# Side-chain swaps in a minibinder for a Bacteroidota aminoacyl transferase domain

The starting design is a 77-residue minibinder that lays its first helix across its target, an N-end rule aminoacyl transferase C-terminal domain-containing protein from Bacteroidota. All structures and binding changes here are computed, not measured.

Target: MFGPPVYYTADESGFKGPMLDALLSNGFYRMQHHVFTTNHTQFDVNSYMMPVIWLRLELAKVQESKSAQKIRKKCAKLQVTIKPAEITDEIRHLYSLYWEFVPFSTSEQCDEYLHDATLPNPFDSWMIEVRDHERLVAVGYFDKGLNSIAGILNFFDPEYQSYSLGKFLILCKMDHARAIGCSFYYTGYISTATEKFDYKLFPDINAIEVFLPLEKHWVPYTNYDKTMLEQYFFNGLV

Starting design: SRLEYLLQLAYMFAQMFRRNLPLSDEQFEEAYREIADFVRENSAGVSDEEFMERLRPVLRELAEKYRKANGVKLINF

Predicted complex (target, then binder):
């Protein structure tokens, strides 16, 4: 369950369309230009290793919360664009502002999350740009399957902290996934060891499923909550 | 390095013990030392898969030791 992860490289077909759907549904996730499966991570060089619980959103079950409505209203004047993934100097600059703002040590370059110079990109990678007029204020990257999308990375301008742009990017990704007919949005992970990633339970905890690595299937989060998942993982460890 | 990685896992396992048994601060440090010593003494020249298989019974025995010492009943789900 908690052994060091094994990484897989794509063949010529890549990790696209139905292949990505199958990988994600079986608990495989992106790492640079590979896929891996893991139940633990160190999210920065100064953090301890922690257990992770992988999440997906069942899009048909999502009911818009009041908090989501407030975020949409506050961000309504912002321009949202969805396009094939790119990394421009403007985007690197936005990331540098975000990197200086966050209270944890991450990669200094957004390229390191998305790019492996030794391999071609095997994913169908897309991005969301959020602008206040001409000012780039948030960016979110994701990979497309046929029936699902997977979030990779979100970052935003710290001067817009009151806009909740991290959550707004989740809403934008969800809206796009619905618009292209997806059933699932794989949002990343939470941990039993910290509340740091609990914002990923937004926008609707009742639409969230968690991956159970021993059973290799997805179950509603509300059946297990973090306390029960901690006990599940501890019982699987011993 | 691989050794550093495995010692980070050992620390994570000790933290899981602390949250679930639970452990006192003294018991946590003892548990970490025991797991870390096993890592240092037994991980070289052994695949990660085989090492984790060898580690599991050590973790089980430690959990049983502290469950008895603390009077804790495990909740199964």
């Amino acid at each position: 369950m908690f052994g060091p992860p094994v990484y897989y490289t794509a063949d010529e077909s890549g990790f696209k369309g139905p292949m990505l759907d199958a990988l994600l549904s079986n608990g495989f996730y992106r790492m640079q230009h590979h896929v891996f499966t893991t139940n633990h991570t160190q999210f920065d060089v100064n953090s301890y290793m922690m257990p992770v619980i992988w999440l997906r959103l069942e899009l048909a079950k999502v009911q818009e919360s009041k908090s989501a409505q407030k975020i949409r209203k506050k961000c309504a004047k912002l321009q949202v664009t969805i396009k094939p993934a790119e990394i421009t100097d403007e985007i690197r600059h936005l990331y540098s502002l975000y990197w200086e703002f966050v209270p944890f040590s991450t990669s200094e370059q957004c390229d390191e999350y998305l790019h492996d110079a030794t391999l071609p990109n095997p994913f169908d990678s897309w991005m969301i740009e959020v602008r206040d007029h001409e000012r780039l204020v948030a960016v979110g990257y994701f990979d497309k399957g046929l029936n699902s999308i997977a979030g990779i990375l979100n970052f935003f301008d710290p001067e817009y902290q009151s806009y909740s742009l991290g959550k707004f990017l989740i809403l934008c990704k969800m809206d796009h996934a619905r618009a292209i007919g997806c059933s699932f949005y794989y949002t990343g992970y939470i941990s039993t060891a910290t509340e740091k990633f609990d914002y990923k339970l937004f926008p609707d905890i009742n639409a969230i499923e968690v991956f159970l690595p021993l059973e290799k299937h997805w179950v509603p989060y509300t059946n297990y909550d973090k306390t029960m998942l901690e006990q599940y993982f501890f019982n699987g460890l011993v | 390095s691989r050794l550093e990685y495995l010692l980070q896992l050992a620390y994570m396992f000790a933290q899981m013990f602390r949250r679930n048994l639970p452990l006192s601060d003294e018991q946590f440090e003892e548990a970490y030392r025991e797991i870390a010593d096993f890592v240092r003494e037994n991980s070289a020249g052994v695949s990660d898969e085989e090492f984790m298989e060898r580690l599991r019974p050590v973790l089980r025995e430690l959990a049983e030791k502290y469950r008895k010492a603390n009077g804790v009943k495990l909740i199964n789900f």

Early in binder helix 1, Y5, Q8, L9, Y11 and M12 meet target loops around F2, P4, H40, Y48 and M49. Further along, binder F13, M16, F17, R19, N20 and L21 face the target's C-terminal helix, including E230, F234 and L237. Binder helix 3 reaches both ends of the target chain.

## Y5V, F13N and R56L

Problem: Is the Y5V, F13N, R56L variant predicted to improve on the start?

Solution: No, it is a large step backward. Binder Y5 originally hydrogen-bonds to target H40, F13 rests against target F2 and L237, and R56 bonds to the backbone of target V238. The variant cannot be placed reliably, and no single swap can be blamed.

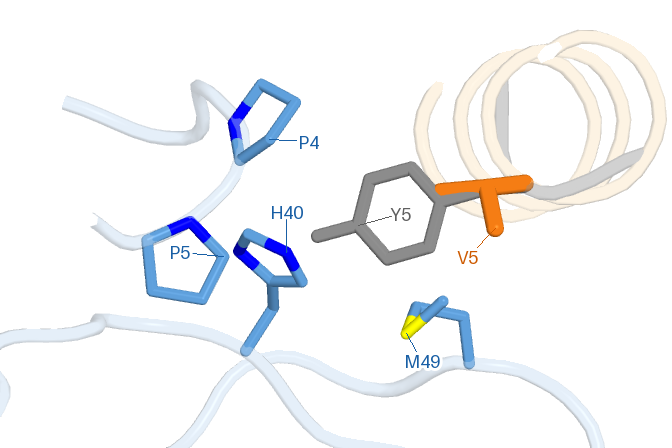
Y5V on the earlier pose near target P4, H40 and M49, with the old side chain gray, the new one orange and target residues blue. Throughout, dashed lines are the polar contacts of just the one model drawn; the text goes by what most predictions agree on, which may be fewer bonds.

## Y11V, N20R and R56W

Problem: What is the predicted net effect of Y11V, N20R and R56W?

Solution: A net loss in modelled binding. V11 still touches target Y48, R20 forms a salt bridge with target E230 and a hydrogen bond to T227, and W56 trades a hydrogen bond for contact with target F2, F234, N235 and L237. Binder L9, M12 and M16 each lose some packing, but with so much gained, the contacts do not clearly explain the result.

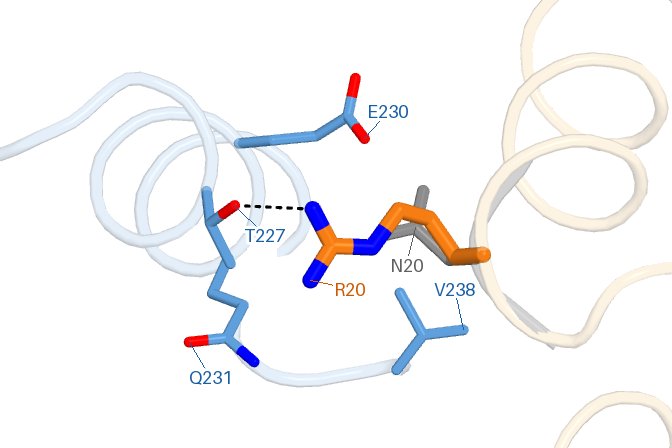
N20R near target T227, E230 and V238, with the old binder laid onto the new pose.

## Y5T, N76S and F77N

Problem: Do Y5T, N76S and F77N do anything to predicted binding?

Solution: Yes, they are expected to weaken it greatly, leaving no dependable pose. Binder N76 and F77 have no steady partner in the start, so suspicion falls on Y5T, as threonine is probably too short to reach target H40.

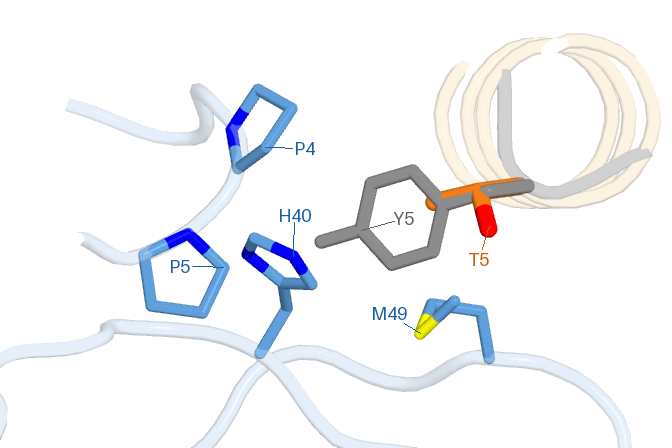
Y5T on the earlier pose, beside target P4, H40 and M49.

## N20V

Problem: What's the computed verdict on N20V?

Solution: Favorable: stronger predicted binding, so this variant becomes the working design. Valine gives up asparagine's hydrogen bond to target E230 but stays against E230 and F234. A compact nonpolar group plausibly suits the F234 ring better than an amide, which must shed water to sit there.

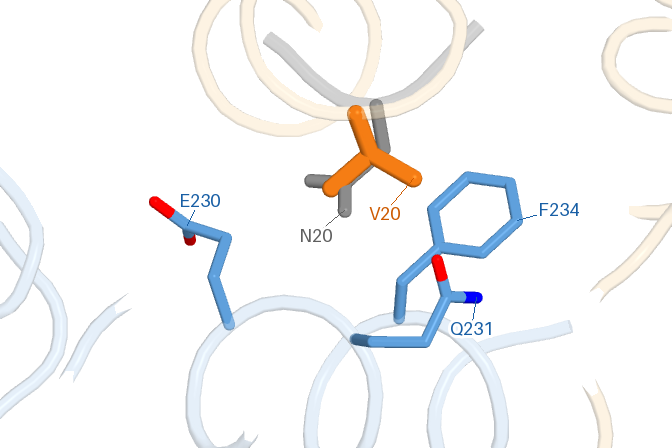
N20V beside target E230, Q231 and F234.

## Y5D

Problem: Could Y5D weaken the modelled interaction?

Solution: Yes, it is predicted to weaken it severely, and the binder's placement becomes uncertain. Tyrosine lies against target P4 and M49 while bonding to H40. Short, charged aspartate probably supplies neither the surface nor the reach.

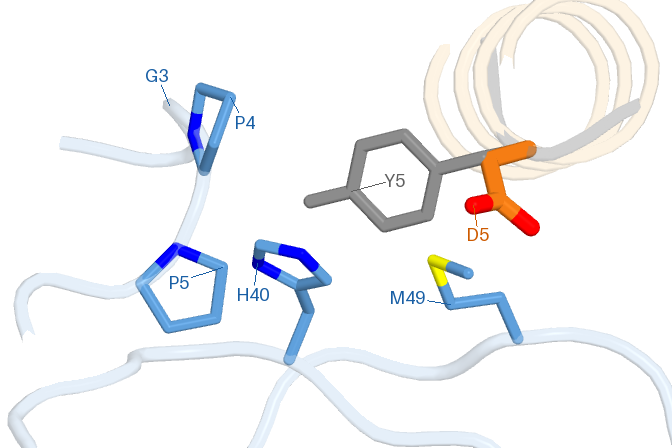
Y5D on the earlier pose, near target P4, H40 and M49.

## F77H

Problem: Is F77H predicted to improve on the working design?

Solution: No, the two are roughly equal, and F77 stays. In the working design it touches target M228, Q231 and Y232, whereas histidine finds no lasting partner. These tail contacts seem to contribute little.

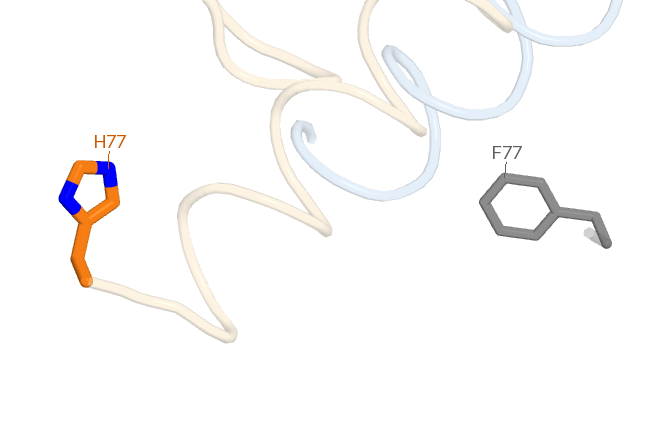
F77H with the old binder laid onto the new pose and no target residue close enough to draw.

## Y11W

Problem: What is the predicted net effect of Y11W?

Solution: No net effect, so Y11 remains. Either ring leans on target Y48, and the larger one finds no new partner. Binder L9 loses touch with target M49 at no evident cost.

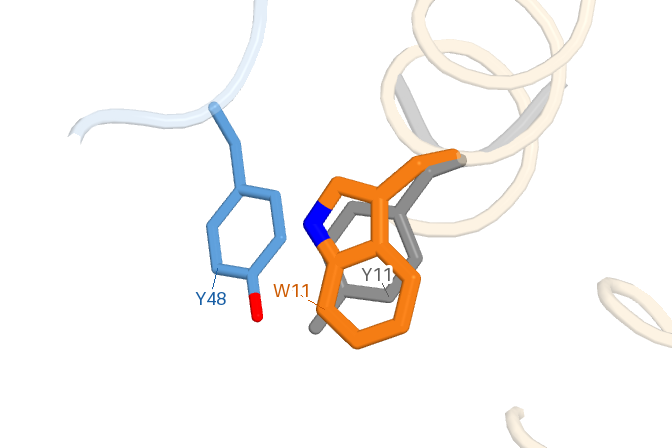
Y11W beside target Y48.

## F13L, R19A and I75T

Problem: Do F13L, R19A and I75T change predicted binding at all?

Solution: Yes, modelled binding falls sharply, and no trustworthy pose emerges. Beforehand, F13 meets target F2 and L237, R19 touches target A193 and pairs with E230, and the I75 backbone bonds to target Q231 and N235. Losing the R19 salt bridge is a plausible cause, though it is not tested alone.

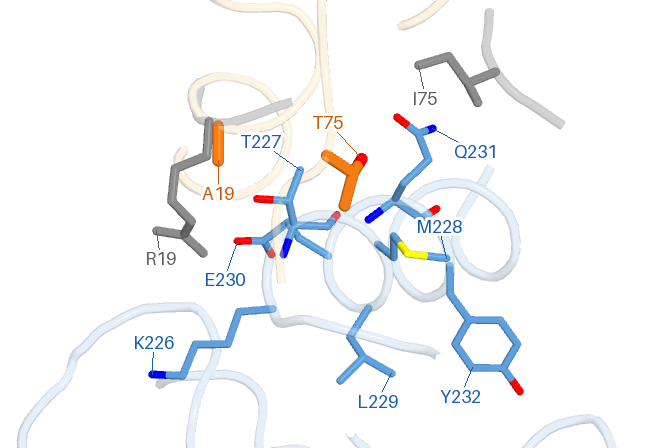
R19A and I75T on the earlier pose, along target K226 to Y232.

## N76S

Problem: What's the computed verdict on N76S?

Solution: Indifferent: no real change, and the swap is dropped. Asparagine only grazes target N235 and serine makes no steady contact, so little appears to be at stake.

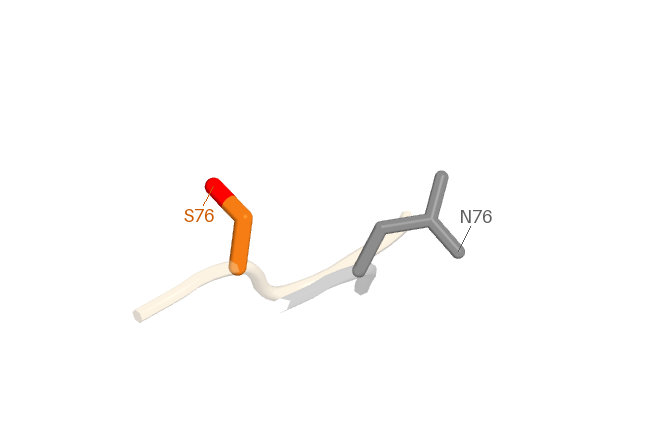
N76S with the old binder laid onto the new pose and no target residue near enough to show.

## Y5F

Problem: Could Y5F weaken the modelled interaction?

Solution: Yes, the predicted loss is large, with no reliable placement. Phenylalanine keeps the ring that meets target P4 and M49 and lacks only the hydroxyl. This points to the hydrogen bond with target H40 as an anchor.

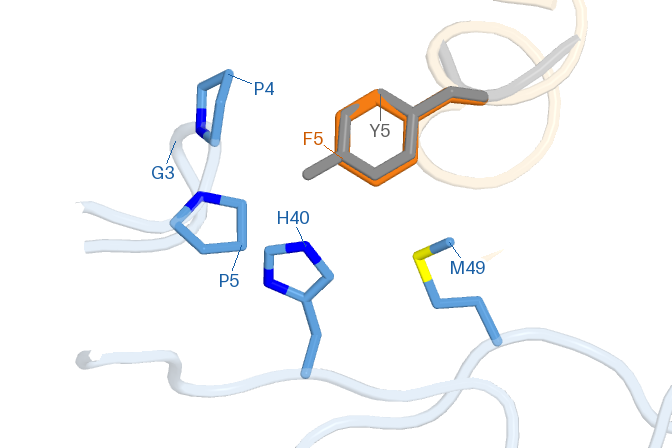
Y5F on the earlier pose, near target P4, H40 and M49.

## Q8G, Y11D and V20N

Problem: Are Q8G, Y11D and V20N together predicted to be an improvement?

Solution: No, a step backward. G8 only skims target M49, and D11 scarcely reaches target Y48. N20 regains its bond to target E230 but undoes an earlier gain. Each may contribute, and glycine can also destabilize a helix.

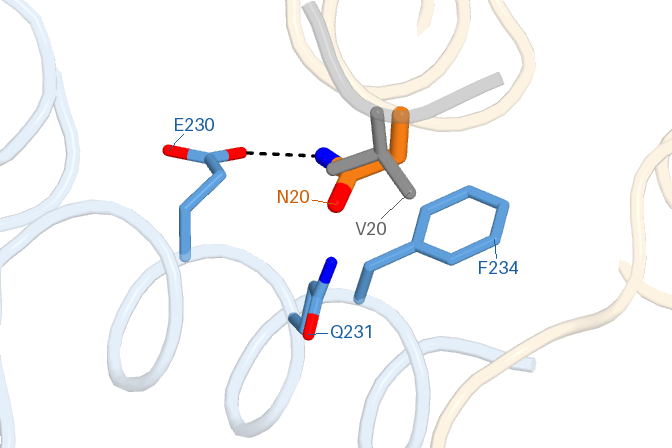
V20N beside target E230, Q231 and F234.

## M16I

Problem: What is the predicted net effect of M16I?

Solution: A net gain in modelled binding, and I16 joins V20 in the working design. Methionine touches target F2 and F233, while isoleucine meets F2, E230, F234 and L237. Binder V20 also picks up target Q231. The branched side chain seems to fit this largely hydrophobic patch more snugly.

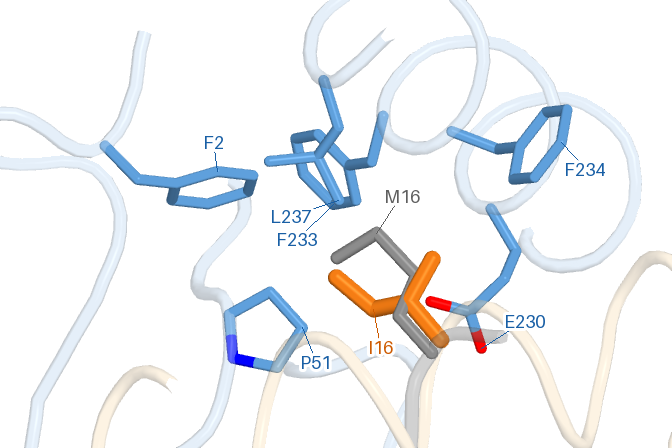
M16I among target F2, E230, F233, F234 and L237.

## F13I, P22G and N76K

Problem: Do F13I, P22G and N76K do anything to predicted binding?

Solution: Yes, they are expected to strengthen it, and all three are carried forward. I13 keeps target L237 but loses F2, G22 makes no steady contact, and K76 merely brushes target N235. Elsewhere, binder L9 regains target M49, binder L74 meets target F234, and the binder's I75 backbone bonds to target Q231. The tail may settle better, but no one swap can take the credit.

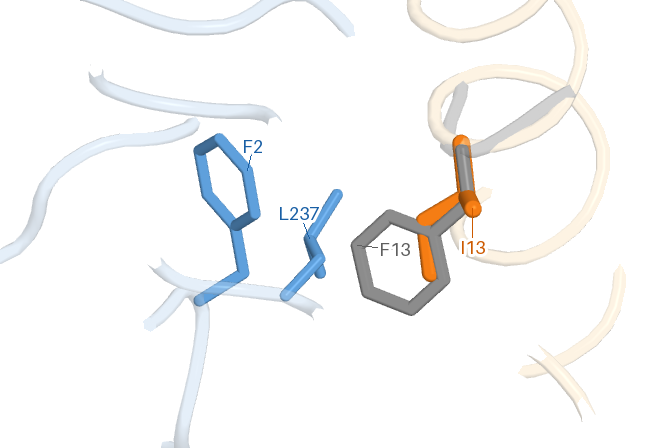
F13I beside target F2 and L237.

## Q8N

Problem: What's the computed verdict on Q8N?

Solution: Indifferent: predicted binding is about the same, so Q8 stays. The shorter amide still rests against target M49, apparently doing the same job.

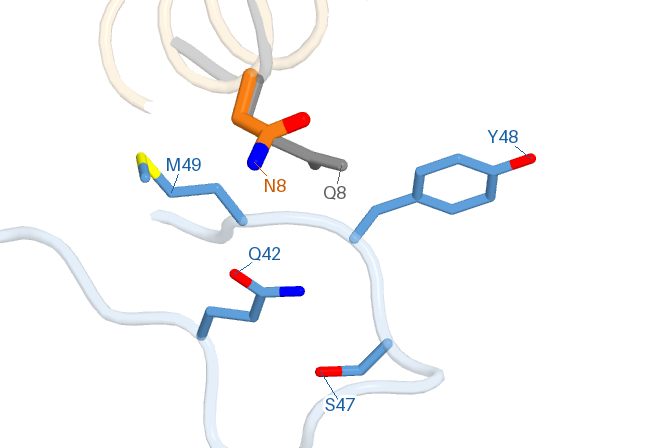
Q8N near target Q42, S47, Y48 and M49.

## F17R

Problem: Could F17R weaken the modelled interaction?

Solution: Yes, it is predicted to weaken it greatly. Arginine still touches target F234, but binder R56 loses its bond to the backbone of target L237. Replacing an aromatic ring with a charge in these nonpolar surroundings is probably costly.

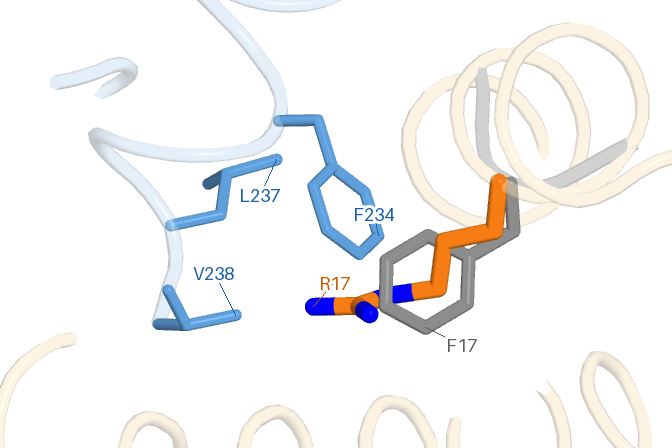
F17R near target F234, L237 and V238.

## I16R

Problem: Is I16R predicted to improve on the working design?

Solution: No, it is a step backward. Arginine gains a salt bridge to target E230 and touches F233 and F234, but gives up F2 and L237. Binder M12 also loses target F2. The charge pair apparently cannot repay the lost hydrophobic packing.

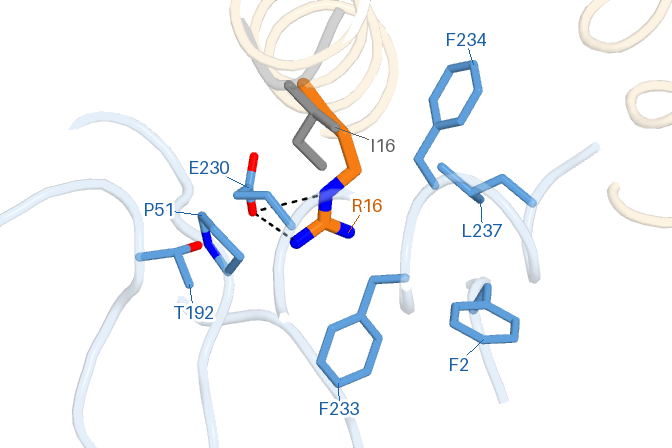
I16R among target F2, E230, F233, F234 and L237.

## V20A, R60A and L74V

Problem: What is the predicted net effect of V20A, R60A and L74V?

Solution: A net loss in modelled binding. A20 keeps target F234 but loses E230 and Q231, A60 hardly reaches target V238, and V74 leaves target F234 for a glancing touch on N235. Hydrogen bonds from binder R56 to target L237 and binder I75 to target Q231 also go. Together, the smaller side chains probably loosen this end of the interface.

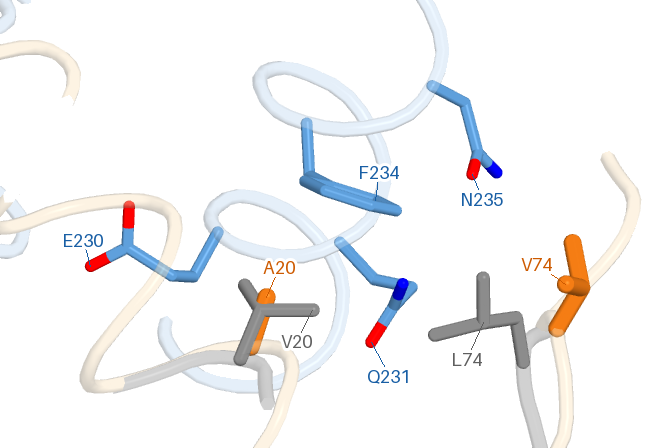
V20A and L74V near target E230, Q231, F234 and N235.

## Q8H, R19K and R60I

Problem: Do Q8H, R19K and R60I change predicted binding at all?

Solution: Yes, computed binding drops steeply, and the pose becomes uncertain. Beforehand, Q8 meets target M49, R19 pairs with target E230, and R60 lies against target V238. Lysine keeps the charge but lacks arginine's broad hydrogen-bonding head, which may matter, although the other swaps could be responsible.

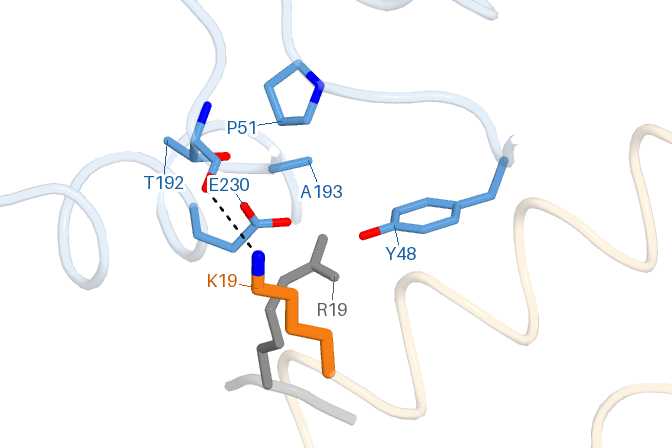
R19K near target Y48, P51, A193 and E230.

## The best design: F13I, M16I, N20V, P22G and N76K

With these five swaps, the design is predicted to bind far better than the start, and its interface is modelled with confidence.

Final design: SRLEYLLQLAYMIAQIFRRVLGLSDEQFEEAYREIADFVRENSAGVSDEEFMERLRPVLRELAEKYRKANGVKLIKF

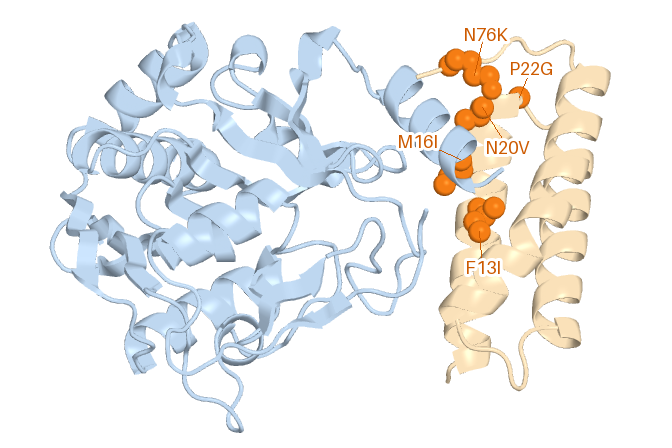
The final complex, with the target pale blue, the binder pale orange and side chains that differ from the start as orange spheres.

## What this target wants

The predictions favor tyrosine at binder position 5, with its hydroxyl reaching target H40. Against the hydrophobic patch around target F234, they favor isoleucine at 16, phenylalanine at 17 and valine at 20. Arginine at 19, paired with target E230, looks worth keeping, although it is only changed alongside other swaps. I13, G22 and K76 are likewise supported only as a group. Binder L9 and M12 cover the target loops but are never varied.

Binder positions 8, 11, 76 and 77 tolerate the conservative single swaps tried. The predictions argue against replacing Y5, even with phenylalanine, against arginine at 16 or 17, and against shrinking 20, 60 and 74 together. Beside target F234, they favor close nonpolar packing over an extra polar bond.